The target is the integrase DNA-binding domain-containing protein from Acidobacteriaceae.

Target sequence: MELTIKEIENAKPRDKRYKMADGGGVCLLISPSGAKLWVWRYRIGGAEKNMAFGEYLLVTLKEARELHFAARKTLDSGIDPMAELPNAFLS

Starting antibody Fv, with residues numbered sequentially along each chain: VH: EVQLLESGPELVRLGASVKVSCKASGYAFYGPFLYWVKQSHGKSLEWIGYIGIVLETTSYNQKFKGKATLTVDKSSSTAFMHLNSLTSEDSAVYYCARIFVDADDFRTTMYWGQGTSVTVSS VL: DIVMTQAAPSVPVTPGESVSISCRSSKSLVLGKNNHGLYWFLQRPGQSPQLLIYRASNRESGVPDRFSGSGSGTAFTLRISKVEAEDVGVYYCMQHVQRPLTFGGGTKLDVK

This is the structural model for those sequences.
């Protein structure tokens, strides 16, 4: 089931970090200090990758879903979304 | 090392438009957004908005909607900020910046461009 | 908008002394029990801002341990122990709990 803003705001830290799934593969990672980070774990070429979209409130729930959708489309096309970022910034 | 290189100083006429560029270079962590920040002479910083370089998602401070337009050219890894209908209040230094947050330990790193001075003259 | 106030526009300091810079917000910056949406930046003369402290108390990589952040709710402090000449500049706080993101007016650290 998709996350609500109320669920995100009521999420409490635990002794160890944990994730809250939004459906469709995006998760909110919650640290023991209470920091909240949008993440997506995926596989490409047999390797596991862990992509961060940014911290909750700098990146809203709606923005996280949009970023994940675009990254998923890139992955489905056979291109590593993380490789695009590093390669695009090399000069 | 990630570097953000902004375009050079601009002297522009009242009522004109200007386009500031911010080119990313070096190898970078993922972290999709590039932020734009305004600093008027001798004053604090104002958040303008941000854009994802790869994904092109935008968000604007309401104060700058209609004034600033953020775009990106993915092929050159360059972000742009277009300011229209310039007034003397638009004279400022404009910074681009990026925030990276490590997914494993939440360490935060931030990189800033060197700033682009925009001077609006009559 | 959340108003960020740095009451002292400048603070004189002698190298080797310790100094505290205050920041207050018009609304609580608590996002969770141990999470505060408060950042500290330094802008040295002629330079771009640089991040010092994120989430109120965490130093950015490469920031010397003489810089520390503390506080909660609406009141936050940046402490600089054993100030060095390179610490000269303007210190800004920023909130990230609601849009638009807003900065304090700055506190100039006048070394010497």
């Amino acid at each position: 089931m998709e996350l609500t803003i109320k669920e995100i705001e009521n999420a409490k830290p635990r002794d160890k970090r944990y994730k809250m799934a939004d459906g469709g593969g995006v998760c909110l990672l919650i640290s023991p200090s209470g920091a909240k980070l949008w993440v997506w774990r995926y596989r490409i070429g047999g390797a596991e990758k862990n992509m961060a979209f940014g911290e909750y409130l700098l990146v809203t729930l709606k923005e996280a879903r949009e970023l994940h959708f675009a990254a998923r489309k890139t992955l489905d096309s056979g291109i590593d979304p993380m490789a695009e970022l590093p390669n695009a910034f090399l000069s | 090392e990630v570097q953000l290189l902004e375009s050079g100083p601009e002297l522009v006429r009242l009522g004109a438009s200007v386009k500031v560029s911010c080119k990313a270079s070096g190898y970078a962590f993922y972290g999709p957004f590039l932020y734009w920040v305004k600093q008027s002479h001798g004053k604090s910083l104002e958040w303008i908005g941000y854009i994802g370089i790869v994904l092109e998602t935008t968000s604007y401070n309401q104060k700058f909607k209609g004034k600033a337009t953020l775009t990106v050219d993915k092929s050159s890894s360059t972000a742009f900020m277009h300011l229209n209908s310039l007034t003397s209040e638009d004279s400022a230094v404009y910074y681009c910046a990026r925030i990276f947050v490590d997914a494993d330990d939440f360490r935060t790193t931030m990189y800033w461009g060197q700033g682009t001075s925009v001077t609006v003259s009559s | 908008d959340i108003v960020m106030t740095q009451a002292a526009p400048s603070v004189p300091v002698t190298p080797g002394e310790s100094v505290s810079i205050s920041c207050r917000s018009s609304k609580s910056l608590v996002l969770g029990k141990n999470n505060h949406g408060l950042y500290w930046f330094l802008q040295r003369p002629g330079q771009s801002p640089q991040l010092l402290i994120y989430r109120a108390s965490n130093r950015e990589s490469g920031v010397p341990d003489r810089f520390s952040g503390s506080g909660s709710g609406t009141a936050f402090t940046l402490r600089i122990s054993k100030v060095e000449a390179e610490d000269v500049g303007v210190y800004y706080c920023m909130q990230h709990v609601q849009r638009p993101l807003t900065f304090g007016g700055g506190t100039k650290l006048d070394v010497k």

The structures here are computed, and every change in binding is a prediction, not a measurement.

## Trial 1: heavy G31L

The first swap puts leucine in place of heavy G31 in CDR-H1, and predicted affinity stays about the same, so the starting design remains the best design so far. Glycine has no steady contact with the target. The leucine packs against target M51, and the neighboring heavy Y30 gains a side-chain H-bond to the backbone of target A83. The new contacts look favorable, yet they don't translate into a predicted gain, and the model gives no clear reason.

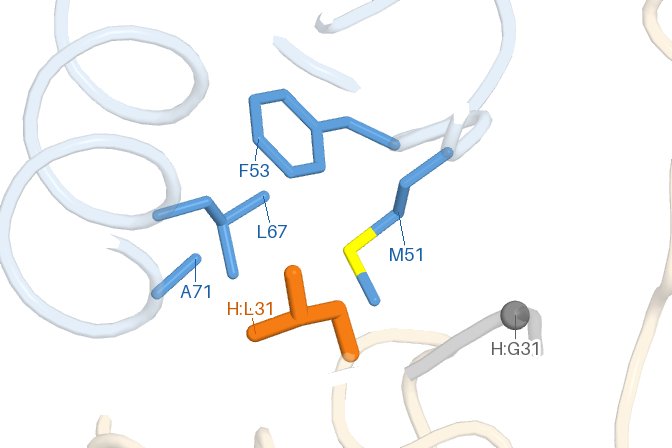
Close-up of heavy G31L, with the old binder laid onto the new pose: old side chain gray, new one orange, and target residues M51, F53, L67 and A71 blue. In every panel, a dashed line is a polar contact in that particular model; the discussion ignores those that don't recur across predictions.

## Trial 2: heavy F106W

Heavy F106, in CDR-H3, becomes tryptophan, and the predicted effect is close to neutral; the best design so far is kept. The phenylalanine lies against target L29, I30, S31, A35, K36 and L37. Tryptophan holds all of these except I30, although the pose shifts and several contacts elsewhere are exchanged, including the loss of an H-bond from the backbone of heavy A103 to target R17. A likely reason for the even result is that one large aromatic side chain replaces another on a mostly nonpolar patch.

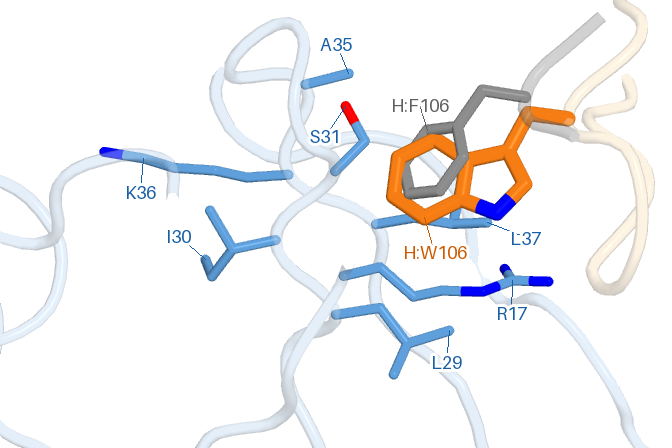
Close-up of heavy F106W with target residues R17, L29, I30, S31, A35, K36 and L37.

## Trial 3: heavy R98L

At heavy R98, near the start of CDR-H3, leucine replaces arginine. The modelled interaction is neither clearly stronger nor clearly weaker, and the swap isn't carried forward. Neither side chain makes a steady contact with the target. Losing a positive charge here probably matters little because the side chain isn't engaged in the first place.

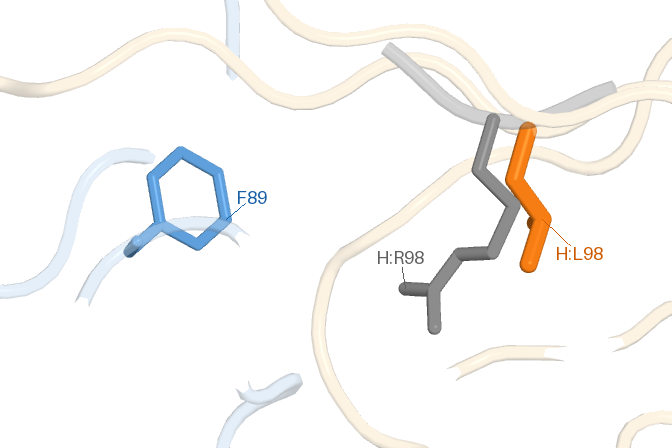
Close-up of heavy R98L with target residue F89.

## Trial 4: heavy D102V/F106Y

Two CDR-H3 residues change together: heavy D102 to valine and heavy F106 to tyrosine. Predicted affinity falls, and the best design so far stands. Before the swaps, D102 only grazes target L37, while F106 covers the strand residues from L29 to S31 and A35 to L37. Afterwards the model can't place the binder reliably, so there are no new contacts to compare. Tyrosine adds a polar hydroxyl to a ring that sits among nonpolar side chains, which may contribute, but the trial can't separate its effect from that of the valine.

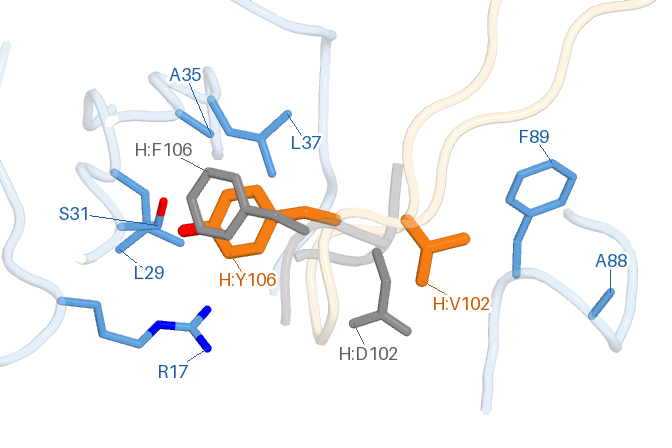
Close-up of heavy F106Y and heavy D102V with target residues R17, L29, S31, A35, L37, A88 and F89.

## Trial 5: heavy F33W

Heavy F33 in CDR-H1 is swapped for tryptophan, with predicted affinity essentially level and the best design so far unchanged. Phenylalanine packs on target V59 and L67; tryptophan keeps V59 but gives up L67. Elsewhere, heavy A28 reaches target L85, and light N35 replaces light R55 in packing on target A35. These small gains and losses may roughly cancel.

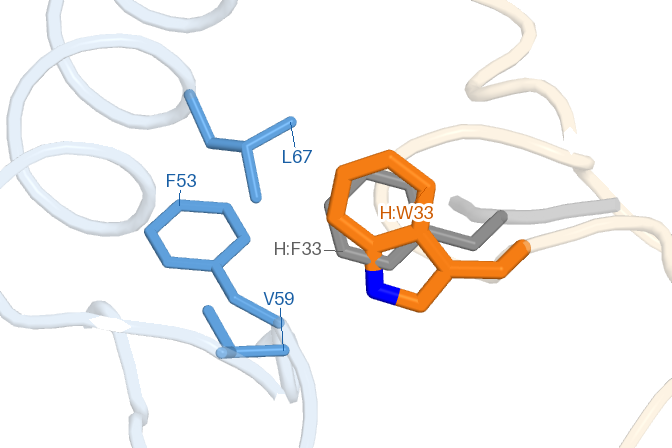
Close-up of heavy F33W with target residues F53, V59 and L67.

## Trial 6: heavy L55F/light L31I

This trial pairs heavy L55F in CDR-H2 with light L31I in CDR-L1. The predicted effect is negligible, and neither swap is retained. Heavy L55 packs on target L67 and A70, whereas phenylalanine keeps only A70. Light L31 packs on target L57; isoleucine loses that and just brushes G34 and K36. Heavy F100 gains packing on target F89, while heavy Y30 lets go of M51. All the side chains swapped are hydrophobic, which may be why the prediction hardly moves, though the separate effects remain unknown.

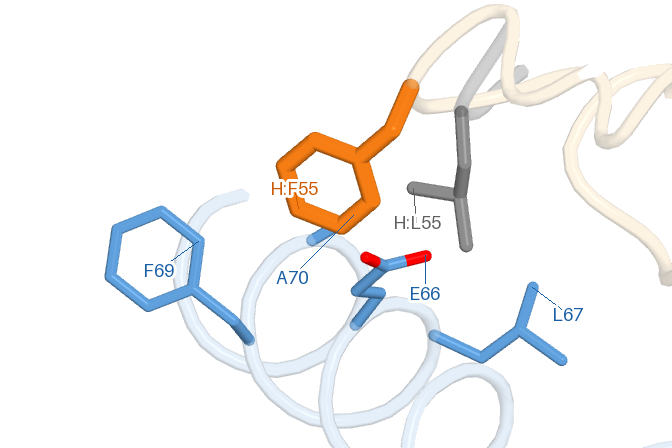
Close-up of heavy L55F, with the old binder laid onto the new pose and target residues E66, L67, F69 and A70.

## Trial 7: heavy F106P

Heavy F106 returns to the test, this time as proline, and the modelled interaction gets weaker. The best design so far keeps its phenylalanine. Proline is much smaller and has no aromatic ring, so it probably can't cover the patch from target L29 to L37 that phenylalanine occupies. With proline the model settles on no dependable pose, so its actual contacts are unknown.

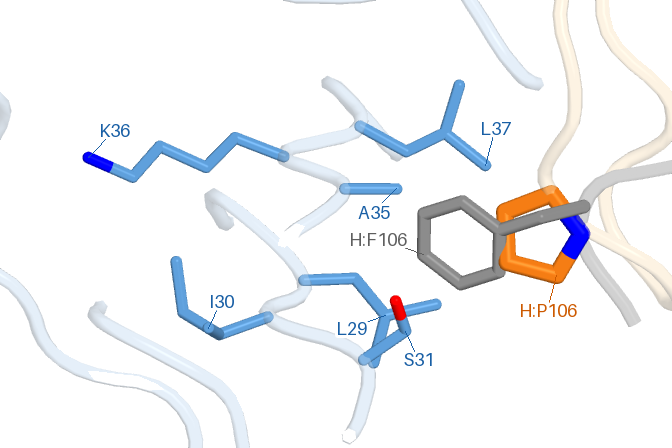
Close-up of heavy F106P with target residues L29, I30, S31, A35, K36 and L37.

## Trial 8: heavy F33H/D102T

Heavy F33 becomes histidine and heavy D102 becomes threonine, leaving predicted affinity about where it was and the best design so far in place. Histidine, a smaller and more polar ring, only skims target L58, V59, E63 and L67, where phenylalanine packs on V59 and L67. Threonine touches target L37 as lightly as the aspartate does. Light K33 picks up packing on target P13, which might offset some of the lost contact, but the paired swaps can't be judged separately.

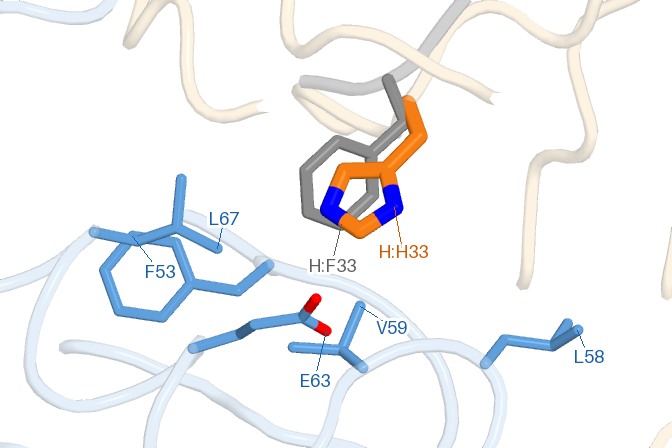
Close-up of heavy F33H with target residues F53, L58, V59, E63 and L67.

## Trial 9: heavy D104F

In CDR-H3, phenylalanine takes the place of heavy D104, and the predicted effect is again roughly nil, so the aspartate stays. It forms a salt bridge with target R17 and also an H-bond to it through its backbone. Phenylalanine has no charge to offer the arginine and barely meets it. Packing of heavy F33 on L67 and light L101 on L58 disappears too. The even result suggests that the R17 salt bridge adds little to predicted affinity.

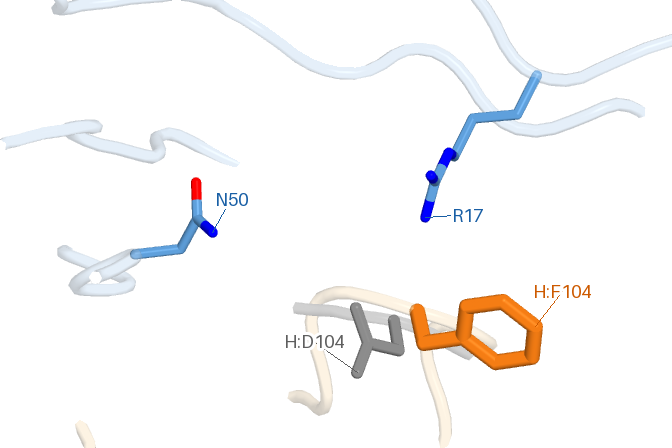
Close-up of heavy D104F with target residues R17 and N50.

## Trial 10: light N34G

Light N34 in CDR-L1 becomes glycine; predicted affinity holds steady, and the best design so far is not replaced. Both residues make only slight contact with target S33, and light K33 next door gains packing on target P13. Removing the asparagine side chain probably costs little because it contributes so little contact.

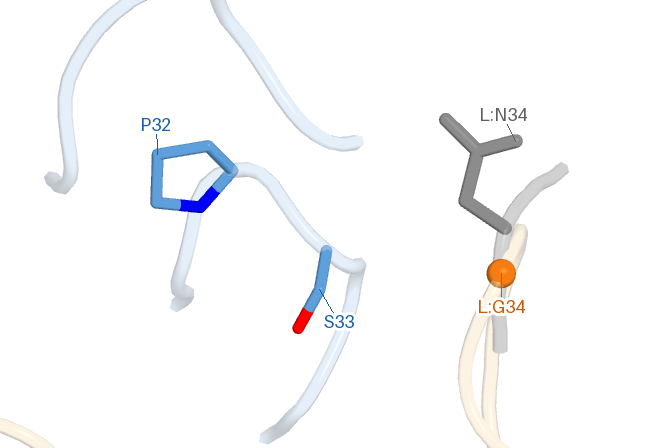
Close-up of light N34G with target residues P32 and S33.

## Trial 11: light H96Y

Light H96, in CDR-L3, is exchanged for tyrosine, and predicted affinity rises by a large margin. This becomes the best design so far. Histidine packs on target L58 alone, while tyrosine covers both L57 and L58. Heavy I99 now packs on L58 as well, and the backbone of light L31 H-bonds to target K36, although light L101 leaves L58. Tyrosine's larger aromatic ring likely suits this leucine pair better than histidine does.

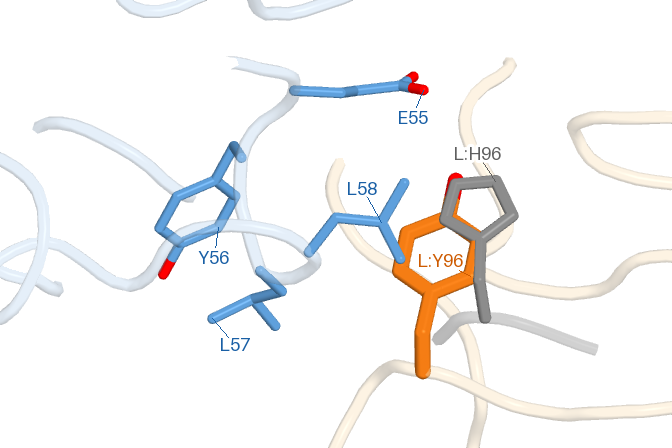
Close-up of light H96Y with target residues E55, Y56, L57 and L58.

## Trial 12: heavy I99Y

With light Y96 in place, heavy I99 in CDR-H3 is swapped for tyrosine. The predicted effect is negative, so isoleucine is kept. It packs on target L58; tyrosine gives that up and forms an H-bond to target E55 instead. The new polar contact apparently doesn't repay the lost hydrophobic one.

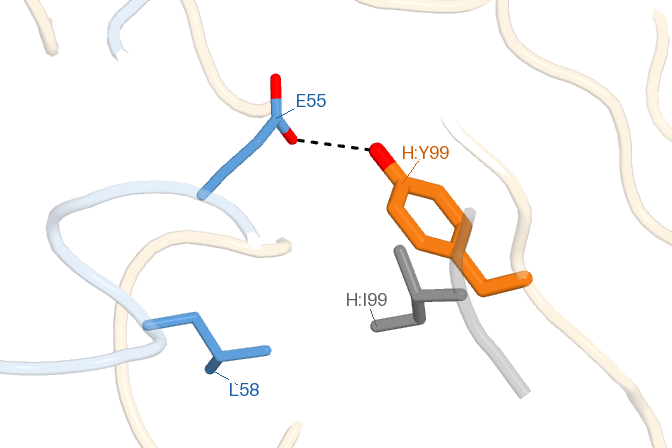
Close-up of heavy I99Y with target residues E55 and L58.

## Trial 13: light N35H/Y96E

Light N35 in CDR-L1 becomes histidine and light Y96 becomes glutamate. Predicted affinity decreases sharply, and the best design so far remains. Histidine keeps the side-chain H-bond to the backbone of target G34 and adds packing on A35 and an H-bond to E55. Glutamate still packs on L58 but loses L57 and puts its negative charge near that of target E55. This repulsion is a plausible cause, but the pose also shifts, and the two swaps aren't tested apart.

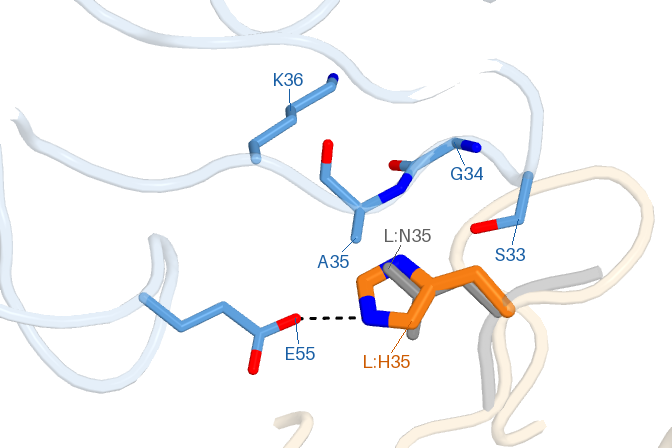
Close-up of light N35H, with the old binder laid onto the new pose and target residues S33, G34, A35, K36 and E55.

## Trial 14: light L31Y

Light L31 in CDR-L1 becomes tyrosine, and the modelled interaction gets stronger, making this the best design so far. Leucine packs on target L57 and H-bonds to K36 through its backbone. Tyrosine gives up that H-bond but packs on A35, K36, E55 and L57, and H-bonds to E55. Its larger, partly polar side chain may suit this mixed surface. Heavy S77, in the framework, also gains contacts with target F89 and L90.

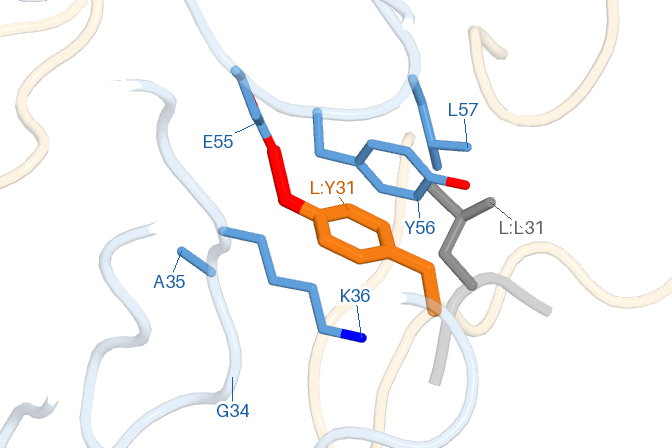
Close-up of light L31Y with target residues G34, A35, K36, E55, Y56 and L57.

## Trial 15: heavy F29L

Leucine replaces heavy F29 in CDR-H1, with no real change in predicted affinity, and the swap is not adopted. Phenylalanine has no steady target contact in this pose, whereas leucine packs on target L85. Heavy S77 meanwhile loses its contacts with F89 and L90, which may balance the gain.

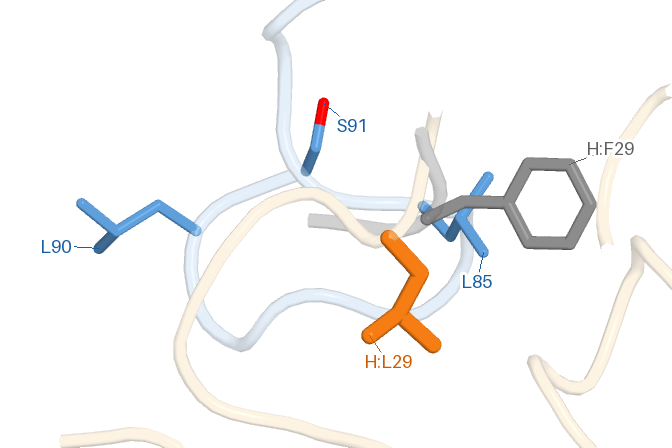
Close-up of heavy F29L with target residues L85, L90 and S91.

## Trial 16: heavy Y30T/light Y31L

Heavy Y30 in CDR-H1 becomes threonine, while light Y31 goes back to leucine. Predicted affinity increases, and the pair is carried forward. Heavy Y30 packs on target M51; threonine instead makes a side-chain H-bond to the backbone of A52. Light L31 recovers its backbone H-bond to K36 and still packs on L57, but the E55 H-bond is gone. The pose shifts, bringing heavy F29 onto M51 and heavy Y27 onto E84. Smaller threonine may make room for this rearrangement, but the trial can't assign the gain to either swap.

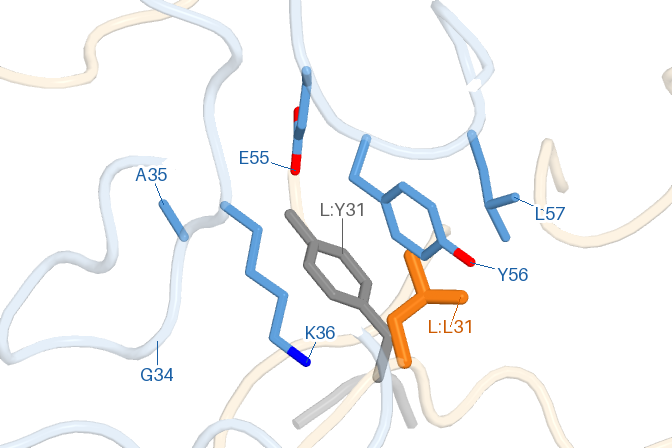
Close-up of light Y31L with target residues G34, A35, K36, E55, Y56 and L57.

## The final design

The design from trial 16 is the overall best, with predicted affinity far above the start. It differs from the starting design at only two positions, heavy Y30T and light H96Y.

Final design: VH: EVQLLESGPELVRLGASVKVSCKASGYAFTGPFLYWVKQSHGKSLEWIGYIGIVLETTSYNQKFKGKATLTVDKSSSTAFMHLNSLTSEDSAVYYCARIFVDADDFRTTMYWGQGTSVTVSS VL: DIVMTQAAPSVPVTPGESVSISCRSSKSLVLGKNNHGLYWFLQRPGQSPQLLIYRASNRESGVPDRFSGSGSGTAFTLRISKVEAEDVGVYYCMQYVQRPLTFGGGTKLDVK

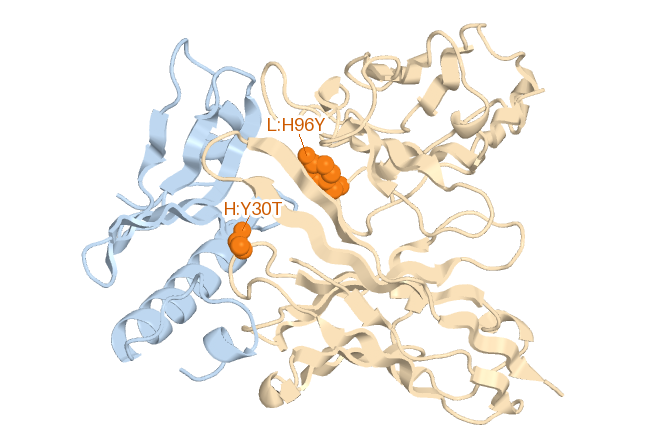
The whole final complex, with the target pale blue, the binder pale orange, and the side chains that differ from the start shown as orange spheres.

## What this target wants from a binder

The predictions most clearly favor a large aromatic side chain at light 96, against target L57 and L58. Tyrosine does much better there than histidine, and in the final model it also H-bonds to E55. An acidic residue is best avoided so close to E55, though glutamate was tried only alongside light N35H. Heavy 99 favors a hydrophobic side chain on L58, with isoleucine predicted to beat tyrosine.

Heavy 106 favors a broad, nonpolar aromatic over the strands around L29, A35 and L37. Phenylalanine and tryptophan come out level, proline is worse, and tyrosine is doubtful because it was paired with D102V. Light 31 accepts leucine or tyrosine, depending on the rest of the design. Heavy 30 may favor a small polar residue such as threonine, but that rests on a paired trial.

Light R55 and R99 form salt bridges with target E55 and E63 in the final model. They were never varied, so keeping their positive charge is a sensible expectation, not a tested lesson. Heavy 33 and 104 tolerate the changes tried, and heavy 98 and light 34 offer little to gain from the swaps seen here.